Mutations in an antibody Fv against FlbD

A loop histidine, flanked by charged residues, marks the binding site on flagellar protein FlbD from Solirubrobacterales. Both chains of the starting antibody Fv meet it. Nothing here is measured by experiment: structures and binding effects are computational predictions.

Target sequence: MIELHKLSHEREPFRLNPDLVERVDASPDCHVTLTTGTRIAVCESVDEVIARIKAWRVEVLSEALRKSR

Starting design: VH: EVQLVESGGGLVQPGGSLRLSCAASGFTFSDYEMNWVRQAPGKGLEWVGEIDTEFFNGTTHYAESVKGRFTISRDDSKNSLYLQMNSLKTEDTAVYYCARPSPVQHRGRTYISGLDPWGQGTTVTVSS VL: DIVMTQTPLSLSVTPGQPASISCKSSQSLVYPNGLTLLNWVLQKPGQSPQRLIYEVSNRASGVPDRFSGSGSGTDFTLKISRVEAEDVGVYYCMQTYSSPTFGQGTKLEIK

In silico complex, binder last:
């Protein structure tokens, strides 16, 4: 799960399953489009969302490699 | 053109109920949280409440003055926002506006700075 | 809730003269990245509210450059360099740092 922030007055955090992400784009608001077709406006930039997805995948793979010893 | 049009206002007795509607057009309504703001006769603007997108289960927040009596809902298939007002009091007499949050960019991130557009308003009068 | 306090509540101005409206917030409206979420709204007689200034100093589309916003932290100012007849109405400051709250409004009239 990655943490993002709603585009809302309170900018409340939420967690998203990165495996459901189809695309991330900005026009100019950053939207995360899910494989379900849902579009989510977030406070984070496109680059921040991509970096968090990457960091999550690195963490998961690193854990799997440690356990395979 | 982005537009918001409120309707459903009228005269109602104290303790009564009324349901307001806000019809949205010209933008992707389902992407936005939405707000209700009211203005009592001769008075200033008062935020009433907000509703999140349906992805966030339409979570609502209310001003203390209306909590427990008013319910905000939305129907994204109809591009519509609603305000159900119950247990109405004379102090609820006001023009009611719907309004959309305005996103702004700052260092690549997006934030809300203001409300734009506002609807034309619908008048609710609570009187014996 | 963040309390917004405007002064003056009423202002009567000779056409062509400047006007200044103060707004104070009960807490800082500044995020750590420097973003300040203070806005100004104008309600002309018989009309719905309209956005005037966002993010302290940015004019909304169609707003003349005689309007300017400034301030930081908790203290903000709206200035009109030369008041015109079309500027009559009620001016509200509004924060969107959290759930929106408004100042009491400042009624601008022409002498």
């Amino acid at each position: 799960m990655i943490e993002l922030h709603k585009l809302s007055h309170e900018r409340e955090p939420f967690r998203l399953n990165p495996d459901l992400v189809e695309r991330v784009d900005a026009s100019p608001d950053c939207h995360v489009t899910l494989t379900t077709g849902t579009r989510i406006a977030v406070c984070e930039s496109v680059d921040e969302v991509i970096a968090r997805i990457k960091a999550w995948r690195v963490e998961v793979l690193s854990e799997a490699l440690r356990k395979s010893r | 053109e982005v537009q918001l049009v409120e309707s459903g206002g009228g005269l109602v007795q104290p303790g009564g109920s009324l349901r307001l509607s806000c019809a949205a057009s010209g933008f992707t309504f389902s992407d936005y949280e939405m707000n209700w703001v009211r203005q009592a006769p001769g008075k200033g603007l008062e935020w009433v409440g907000e509703i999140d997108t349906e992805f966030f289960n339409g979570t609502t927040h209310y001003a203390e003055s209306v909590k427990g009596r008013f319910t905000i809902s939305r129907d994204d298939s109809k591009n519509s926002l609603y305000l159900q007002m119950n247990s109405l009091k004379t102090e609820d007499t006001a023009v009611y506006y719907c309004a959309r949050p305005s996103p702004v960019q700052h260092r690549g991130r997006t934030y809300i700075s203001g409300l734009d557009p506002w609807g034309q308003g619908t008048t609710v009068t609570v009187s014996s | 809730d963040i309390v917004m306090t405007q002064t003056p509540l009423s202002l009567s101005v000779t056409p062509g003269q400047p006007a200044s409206i103060s707004c104070k917030s009960s807490q800082s409206l500044v995020y750590p990245n420097g973003l300040t979420l203070l806005n100004w709204v104008l309600q002309k007689p018989g009309q719905s509210p309209q956005r005037l200034i966002y993010e302290v100093s940015n004019r909304a589309s169609g707003v003349p450059d005689r309007f300017s916003g400034s301030g930081s932290g908790t203290d903000f100012t709206l200035k009109i360099s030369r008041v015109e007849a079309e500027d009559v109405g009620v001016y509200y400051c509004m924060q969107t740092y959290s759930s929106p709250t408004f100042g009491q409004g400042t009624k601008l009239e022409i002498k």

Numbering is sequential along each chain. Binder residues are marked VH or VL, and unmarked residues belong to the target. Each variant is made from the running best and compared with it.

VH Glu50 to Tyr replaces a residue that only grazes the target's His9. Should this mutation be made, recognition is predicted to continue about unaltered, so the starting design stays the running best. The ring rests against His9, but VL Thr96 loses its contact there and VH Asp31 loses a hydrogen bond to His31, which may cancel the gain.

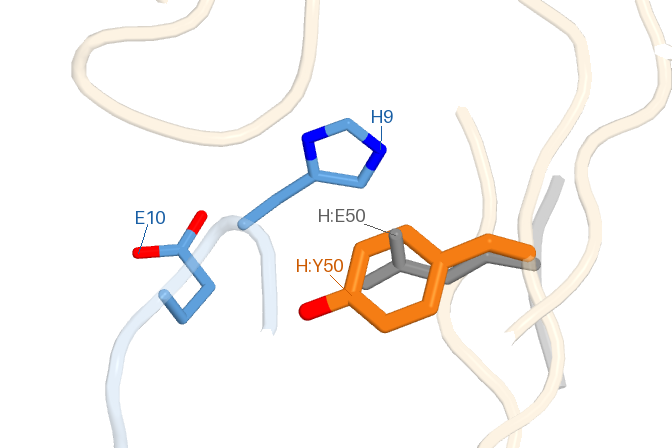
VH Glu50 to Tyr near His9 and Glu10, with the old side chain gray, the new one orange and target residues blue. Only one of the repeated predictions is pictured each time, with dashes for its possible hydrogen bonds; the text goes by what most predictions agree on, which may be fewer bonds.

VH Thr110 to Ser alters a CDR-H3 residue that lies against Leu7 and Asp29 and pairs its backbone with that of Cys43. Applied to this binder, it is predicted to benefit binding, and it is carried forward. Serine keeps the Leu7 and Cys43 contacts, and VH Pro103 now reaches Leu7. Removing a methyl group may let the loop settle more comfortably.

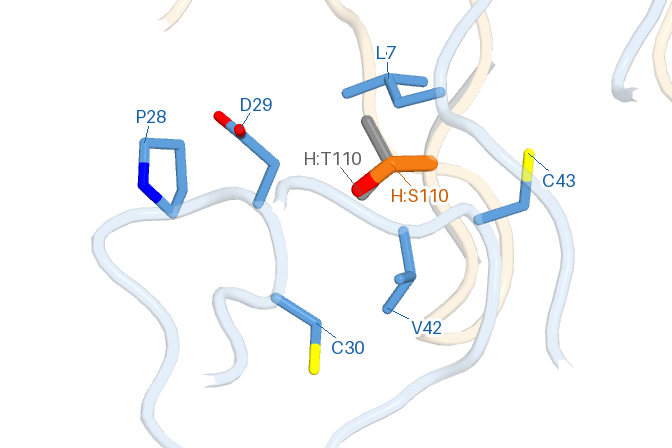
VH Thr110 to Ser near Leu7, Asp29 and Cys43.

VH Asp52 to Gln and VH Arg109 to Asn replace the salt-bridge partners of Lys6 and Glu48, while VL Thr96 to Tyr and VL Ser99 to Tyr enlarge residues touching His9 and Glu10. The predicted effect on binding is strongly negative. Both tyrosines meet His9, but the glutamine offers Lys6 only a hydrogen bond and the asparagine hardly reaches the target. Losing both charge pairs is a likely cause.

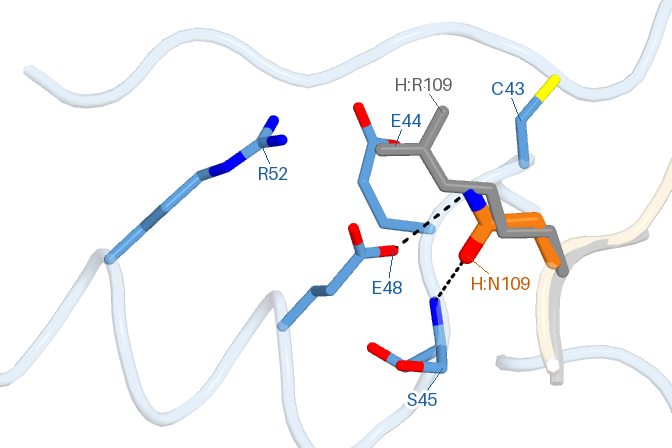
VH Arg109 to Asn near Cys43, Glu48 and Arg52.

VH Ser110 to Glu changes the residue against Leu7 and Cys43, and VL Tyr97 to Trp changes one whose backbone bonds to Arg11. Should both be made, recognition is expected to deteriorate sharply. The backbone bonds survive, but the glutamate presses against Asp29. Crowding and like charges may be responsible, though the tryptophan could contribute.

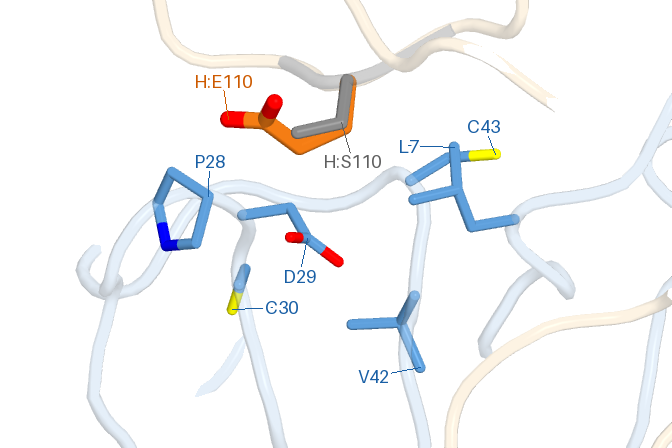
VH Ser110 to Glu near Leu7, Asp29 and Cys43.

One CDR-H3 variant combines VH Pro103 to Ala, VH Gln105 to Arg, VH Arg107 to Gly and VH Ile112 to Leu. Beforehand, the proline touches Leu7 and Asp29, the glutamine Pro28, and the isoleucine Leu7, Ser8 and His9; VH Arg107 has no lasting contact. The set is predicted to be beneficial for binding and becomes the running best. VH Arg105 forms a salt bridge with Asp29, the leucine keeps the isoleucine's contacts, and VH Glu33 and VH Glu50 gain hydrogen bonds to His9. The new charge pair plausibly helps, but its share is not isolated.

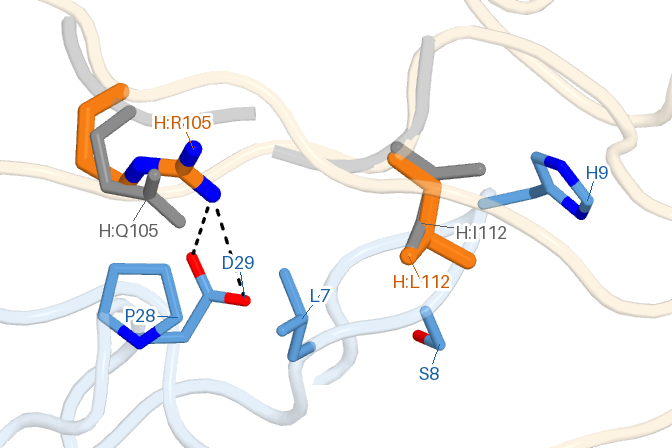
VH Ile112 to Leu and VH Gln105 to Arg near Leu7, His9, Pro28 and Asp29.

VH Asp52 to Glu and VH Phe56 to Val change the salt bridge to Lys6 and the ring covering Lys6, Phe14 and Ile40. With them come VL Ser98 to Asn, at the fringe of His9 and Glu10, and VL Pro100 to Ser, against His9. Their computed effect on binding is strongly negative. The glutamate loses Lys6 and sits near the acidic Glu10 and Glu12, while valine leaves the hydrophobic patch. Repulsion and lost packing probably add up.

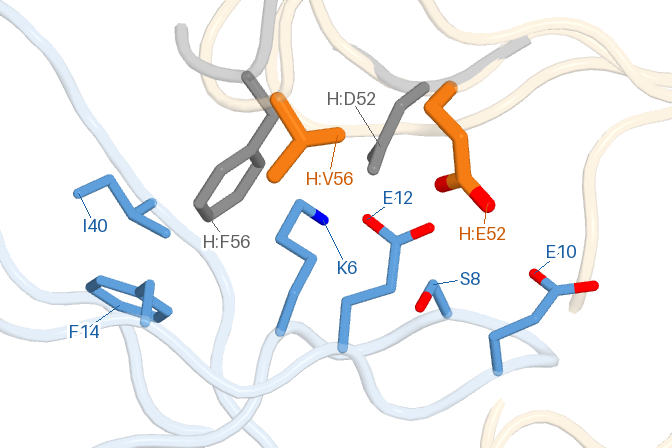
VH Asp52 to Glu and VH Phe56 to Val near Lys6, Glu12, Phe14 and Ile40.

VH Gly108 to Ala and VL Ser98 to Tyr enlarge peripheral residues, the first brushing Glu44 and Ser45, the second His9 and Glu10. Should they be made, recognition is predicted to deteriorate. The tyrosine lies against Glu10, but VH Arg105 slips off Pro28 and VH Ser110 off Leu7. The loop may depend on glycine's flexibility.

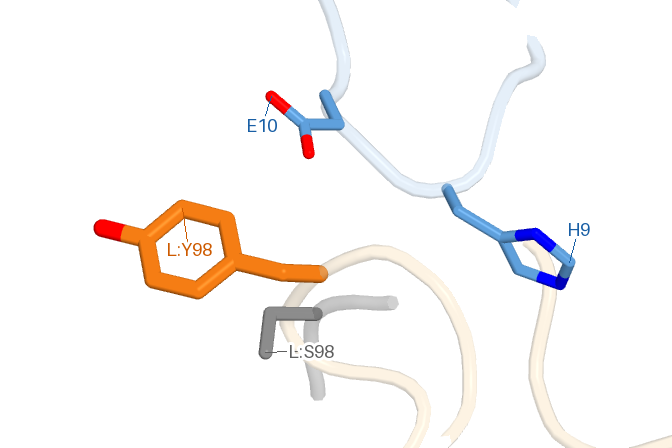
VL Ser98 to Tyr near His9 and Glu10.

VH Glu50 to Arg, VH Phe56 to Leu, VH Arg109 to Pro and VL Tyr97 to Trp replace partners of His9, the Phe14 patch, Glu48 and Arg11, respectively. Applied together, they are predicted to be highly detrimental to binding. The Fv cannot be placed reliably, so no new contacts explain the result. Reversing a charge beside His9 and removing the partner of Glu48 are plausible causes.

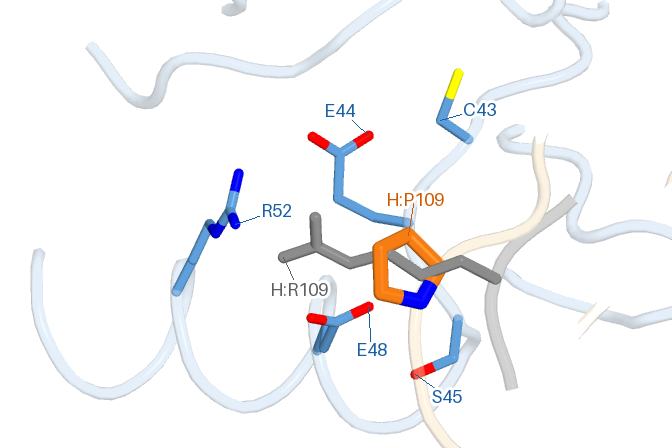
VH Arg109 to Pro with target Cys43, Glu48 and Arg52.

VH Glu33 to Asp shortens a contact with Ser8 and His9, VH Arg105 to Gln and VH Ser110 to Thr revert two partners of Asp29, and VL Leu37 to Phe alters a residue with no regular contact. The modelled effect on binding is negative. The phenylalanine reaches Arg11, but the aspartate falls short of His9, and Asp29 loses its salt bridge and the hydrogen bond that VH Ser110 makes in the running best. These polar losses seem to outweigh the added packing.

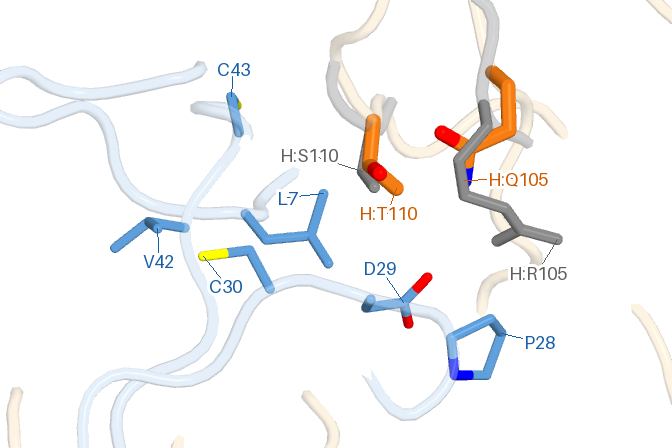
VH Ser110 to Thr and VH Arg105 to Gln near Leu7, Pro28 and Asp29.

VH Phe55 to Pro removes the aromatic ring on Leu34, Thr38 and Ile40, and VH Ala103 to Ile enlarges a light contact with Leu7 and Asp29. VH Arg109 to Lys and VL Ser99 to Val change the partners of Glu48 and Glu10. Should all four be made, recognition is expected to deteriorate greatly. Lysine keeps the salt bridge and isoleucine adds packing, so suspicion falls on proline losing Leu34 and valine losing the hydrogen bonds to Glu10.

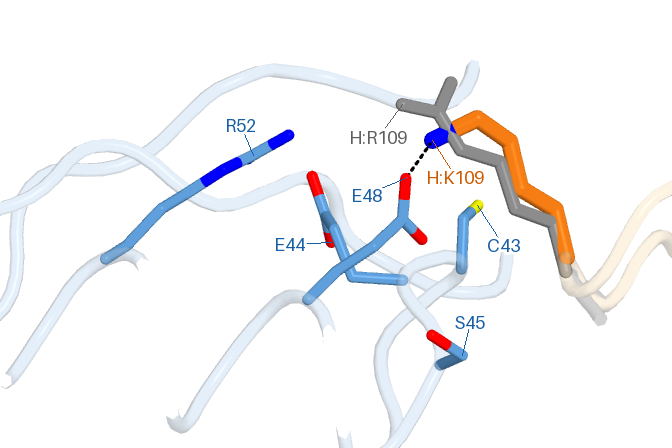
VH Arg109 to Lys near Cys43, Glu48 and Arg52.

VH Asp31 to Glu, VH Leu112 to His, VL Tyr97 to Glu and VL Pro100 to His alter contacts with Arg39, the Leu7 to His9 stretch, Arg11 and His9, respectively. In this binder they are predicted to be very detrimental to binding. Both new VH residues gain hydrogen bonds, but VL loses packing against His9 and hydrogen bonds to Glu10 and Arg11. Disengagement of CDR-L3 may explain the decline.

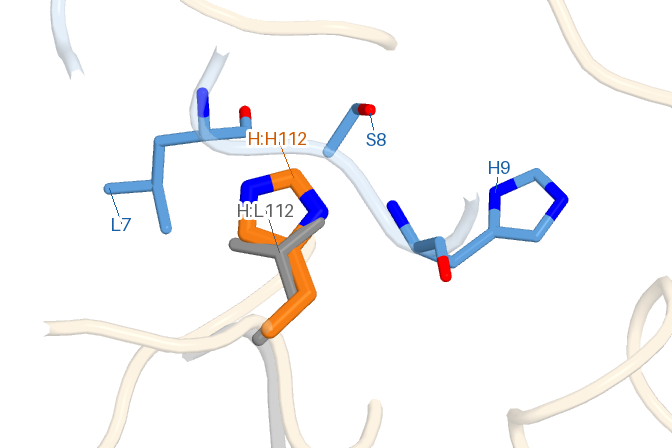
VH Leu112 to His near Leu7, Ser8 and His9.

VH Leu115 to Phe enlarges a residue with no persistent target contact, and VL Tyr97 to Leu trims the one whose backbone bonds to Arg11. The predicted effect on binding is positive, and both join the running best. The phenylalanine reaches His9, VH Ala103 settles on Leu7, and the backbone bond remains, although VH Glu33 and VL Tyr31 lose hydrogen bonds. Aromatic packing on the histidine is a likely gain, but neither mutation is tested alone.

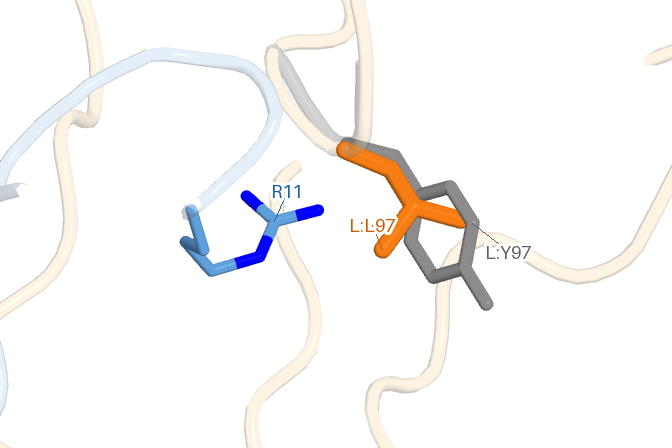
VL Tyr97 to Leu near Arg11.

VH Leu112 to Trp and VL Tyr31 to Trp add bulk against the Leu7 to His9 stretch and Arg11, respectively. Should they be made, recognition is predicted to deteriorate sharply. VL Trp31 still meets Arg11, but VH Trp112 loses Leu7 and VH Phe115 loses His9, suggesting too little room for an indole beside the histidine.

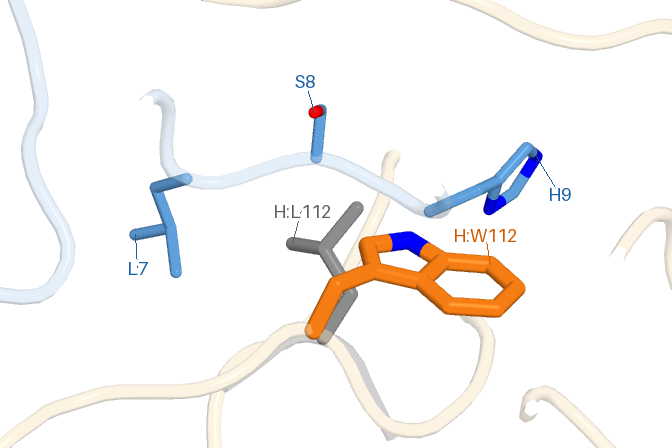
VH Leu112 to Trp near Leu7, Ser8 and His9.

VH Arg105 to Gln and VH Ser110 to Thr, now without other mutations, replace the salt-bridge and hydrogen-bond partners of Asp29. Applied to the running best, the pair is predicted to be highly detrimental to binding. The Fv shifts, both residues leave Asp29, and VH Arg109 loses Cys43 and Glu48. The hold on Asp29 appears to position the whole loop.

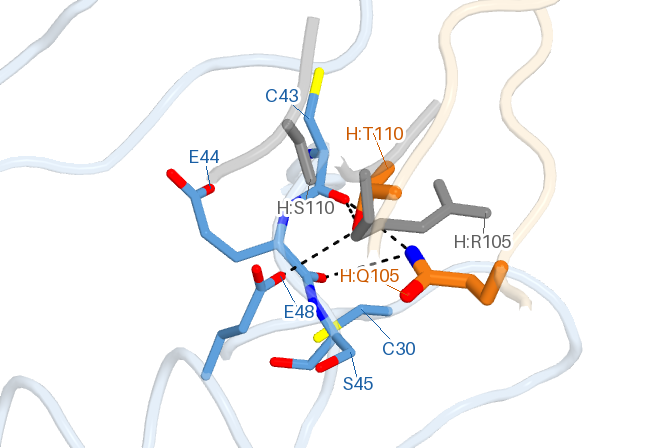
VH Ser110 to Thr and VH Arg105 to Gln near Cys43, Ser45 and Glu48, with the old binder laid onto the new pose.

VH Ala103 to Val, VH Arg109 to Ser, VH Phe115 to Arg and VL Leu97 to Phe change residues touching Leu7, Glu48, His9 and Arg11, respectively. The computed effect on binding is strongly negative. No trustworthy arrangement of the complex emerges, so the reason is conjecture: serine cannot form the Glu48 salt bridge, and arginine may bury a charge beside His9.

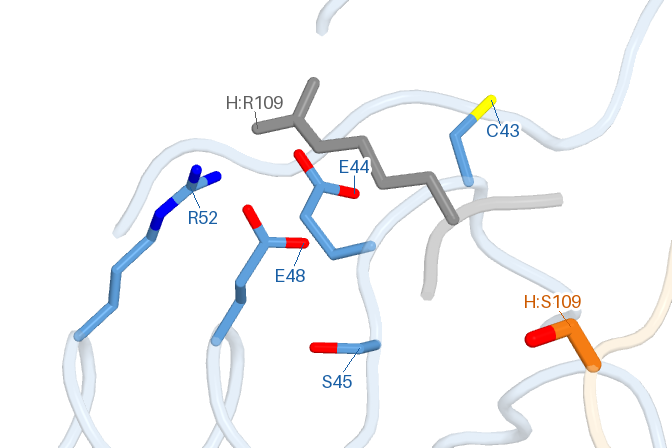
VH Arg109 to Ser near Cys43 and Glu48, with the variant laid onto the earlier design's pose.

VH Glu33, VH Glu50, VH Phe55 and VH Leu112 each go to Met. The phenylalanine covers Phe14, Leu34, Thr38 and Ile40, and the others line the His9 loop. Should these mutations be made, recognition is expected to deteriorate greatly. Much of the packing persists, but VH Met50 loses the His9 hydrogen bond and VH Met55 misses Phe14. Flexible methionine is probably a poor substitute for a directed bond or a rigid ring.

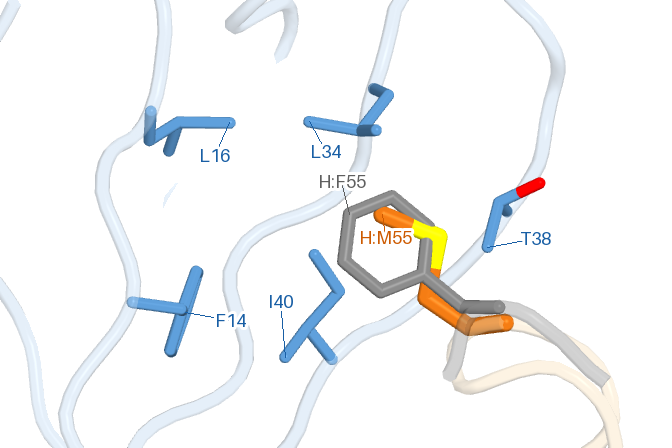
VH Phe55 to Met near Phe14, Leu34, Thr38 and Ile40.

VH Glu50 to Leu and VL Thr96 to Val replace polar residues, one hydrogen-bonded to His9 and one resting against it. Applied to this binder, they are predicted to be detrimental to binding. Both new side chains only skim the histidine, which appears to prefer some polar neighbours.

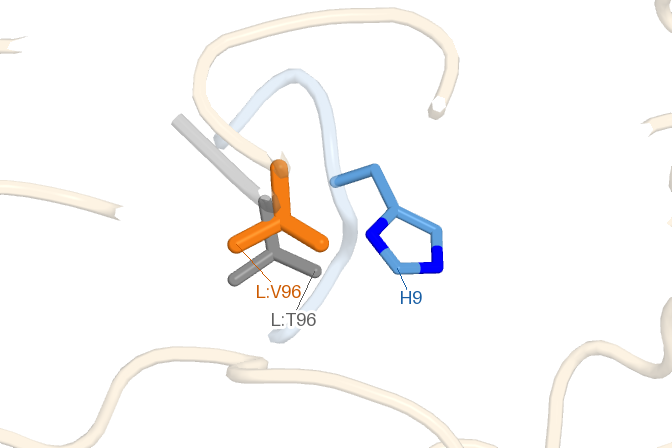
VL Thr96 to Val near His9.

The overall best carries VH Pro103 to Ala, VH Gln105 to Arg, VH Arg107 to Gly, VH Thr110 to Ser, VH Ile112 to Leu, VH Leu115 to Phe and VL Tyr97 to Leu. It is predicted to bind far better than the start, with a confidently modelled interface.

Final design: VH: EVQLVESGGGLVQPGGSLRLSCAASGFTFSDYEMNWVRQAPGKGLEWVGEIDTEFFNGTTHYAESVKGRFTISRDDSKNSLYLQMNSLKTEDTAVYYCARPSAVRHGGRSYLSGFDPWGQGTTVTVSS VL: DIVMTQTPLSLSVTPGQPASISCKSSQSLVYPNGLTLLNWVLQKPGQSPQRLIYEVSNRASGVPDRFSGSGSGTDFTLKISRVEAEDVGVYYCMQTLSSPTFGQGTKLEIK

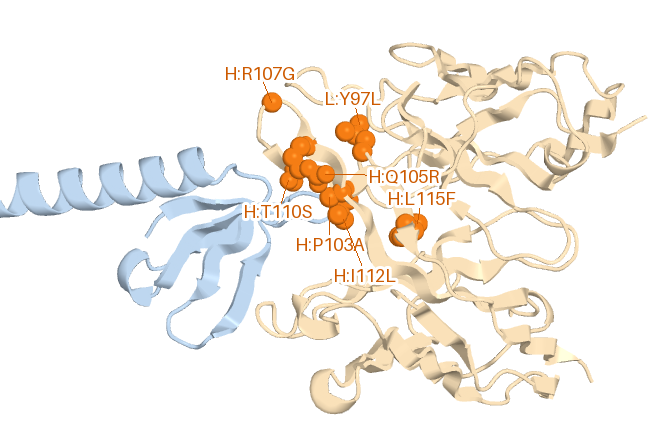
The final complex, with the target pale blue, the binder pale orange and side chains that differ from the start as orange spheres.

The predictions favor enclosing His9 with a hydrogen-bonding partner at VH Glu50 and close packing from VH Leu112, VH Phe115, VL Thr96 and VL Pro100. They favor aromatic rings at VH Phe55 and VH Phe56 over the hydrophobic strands, and matched charges around them: VH Asp31 with Arg39, VH Asp52 with Lys6, VH Arg105 with Asp29 and VH Arg109 with Glu48. Small polar residues suit VL Ser99, beside Glu10, and VH Ser110, between Asp29 and Cys43.

Only the gain from VH Ser110 is isolated by a single mutation; the other preferences are inferred from contacts and combined mutations. On that evidence, the predictions disfavor removing salt bridges, placing an acid against Asp29, replacing the CDR-H2 rings, and either crowding His9 or stripping away its polar partners.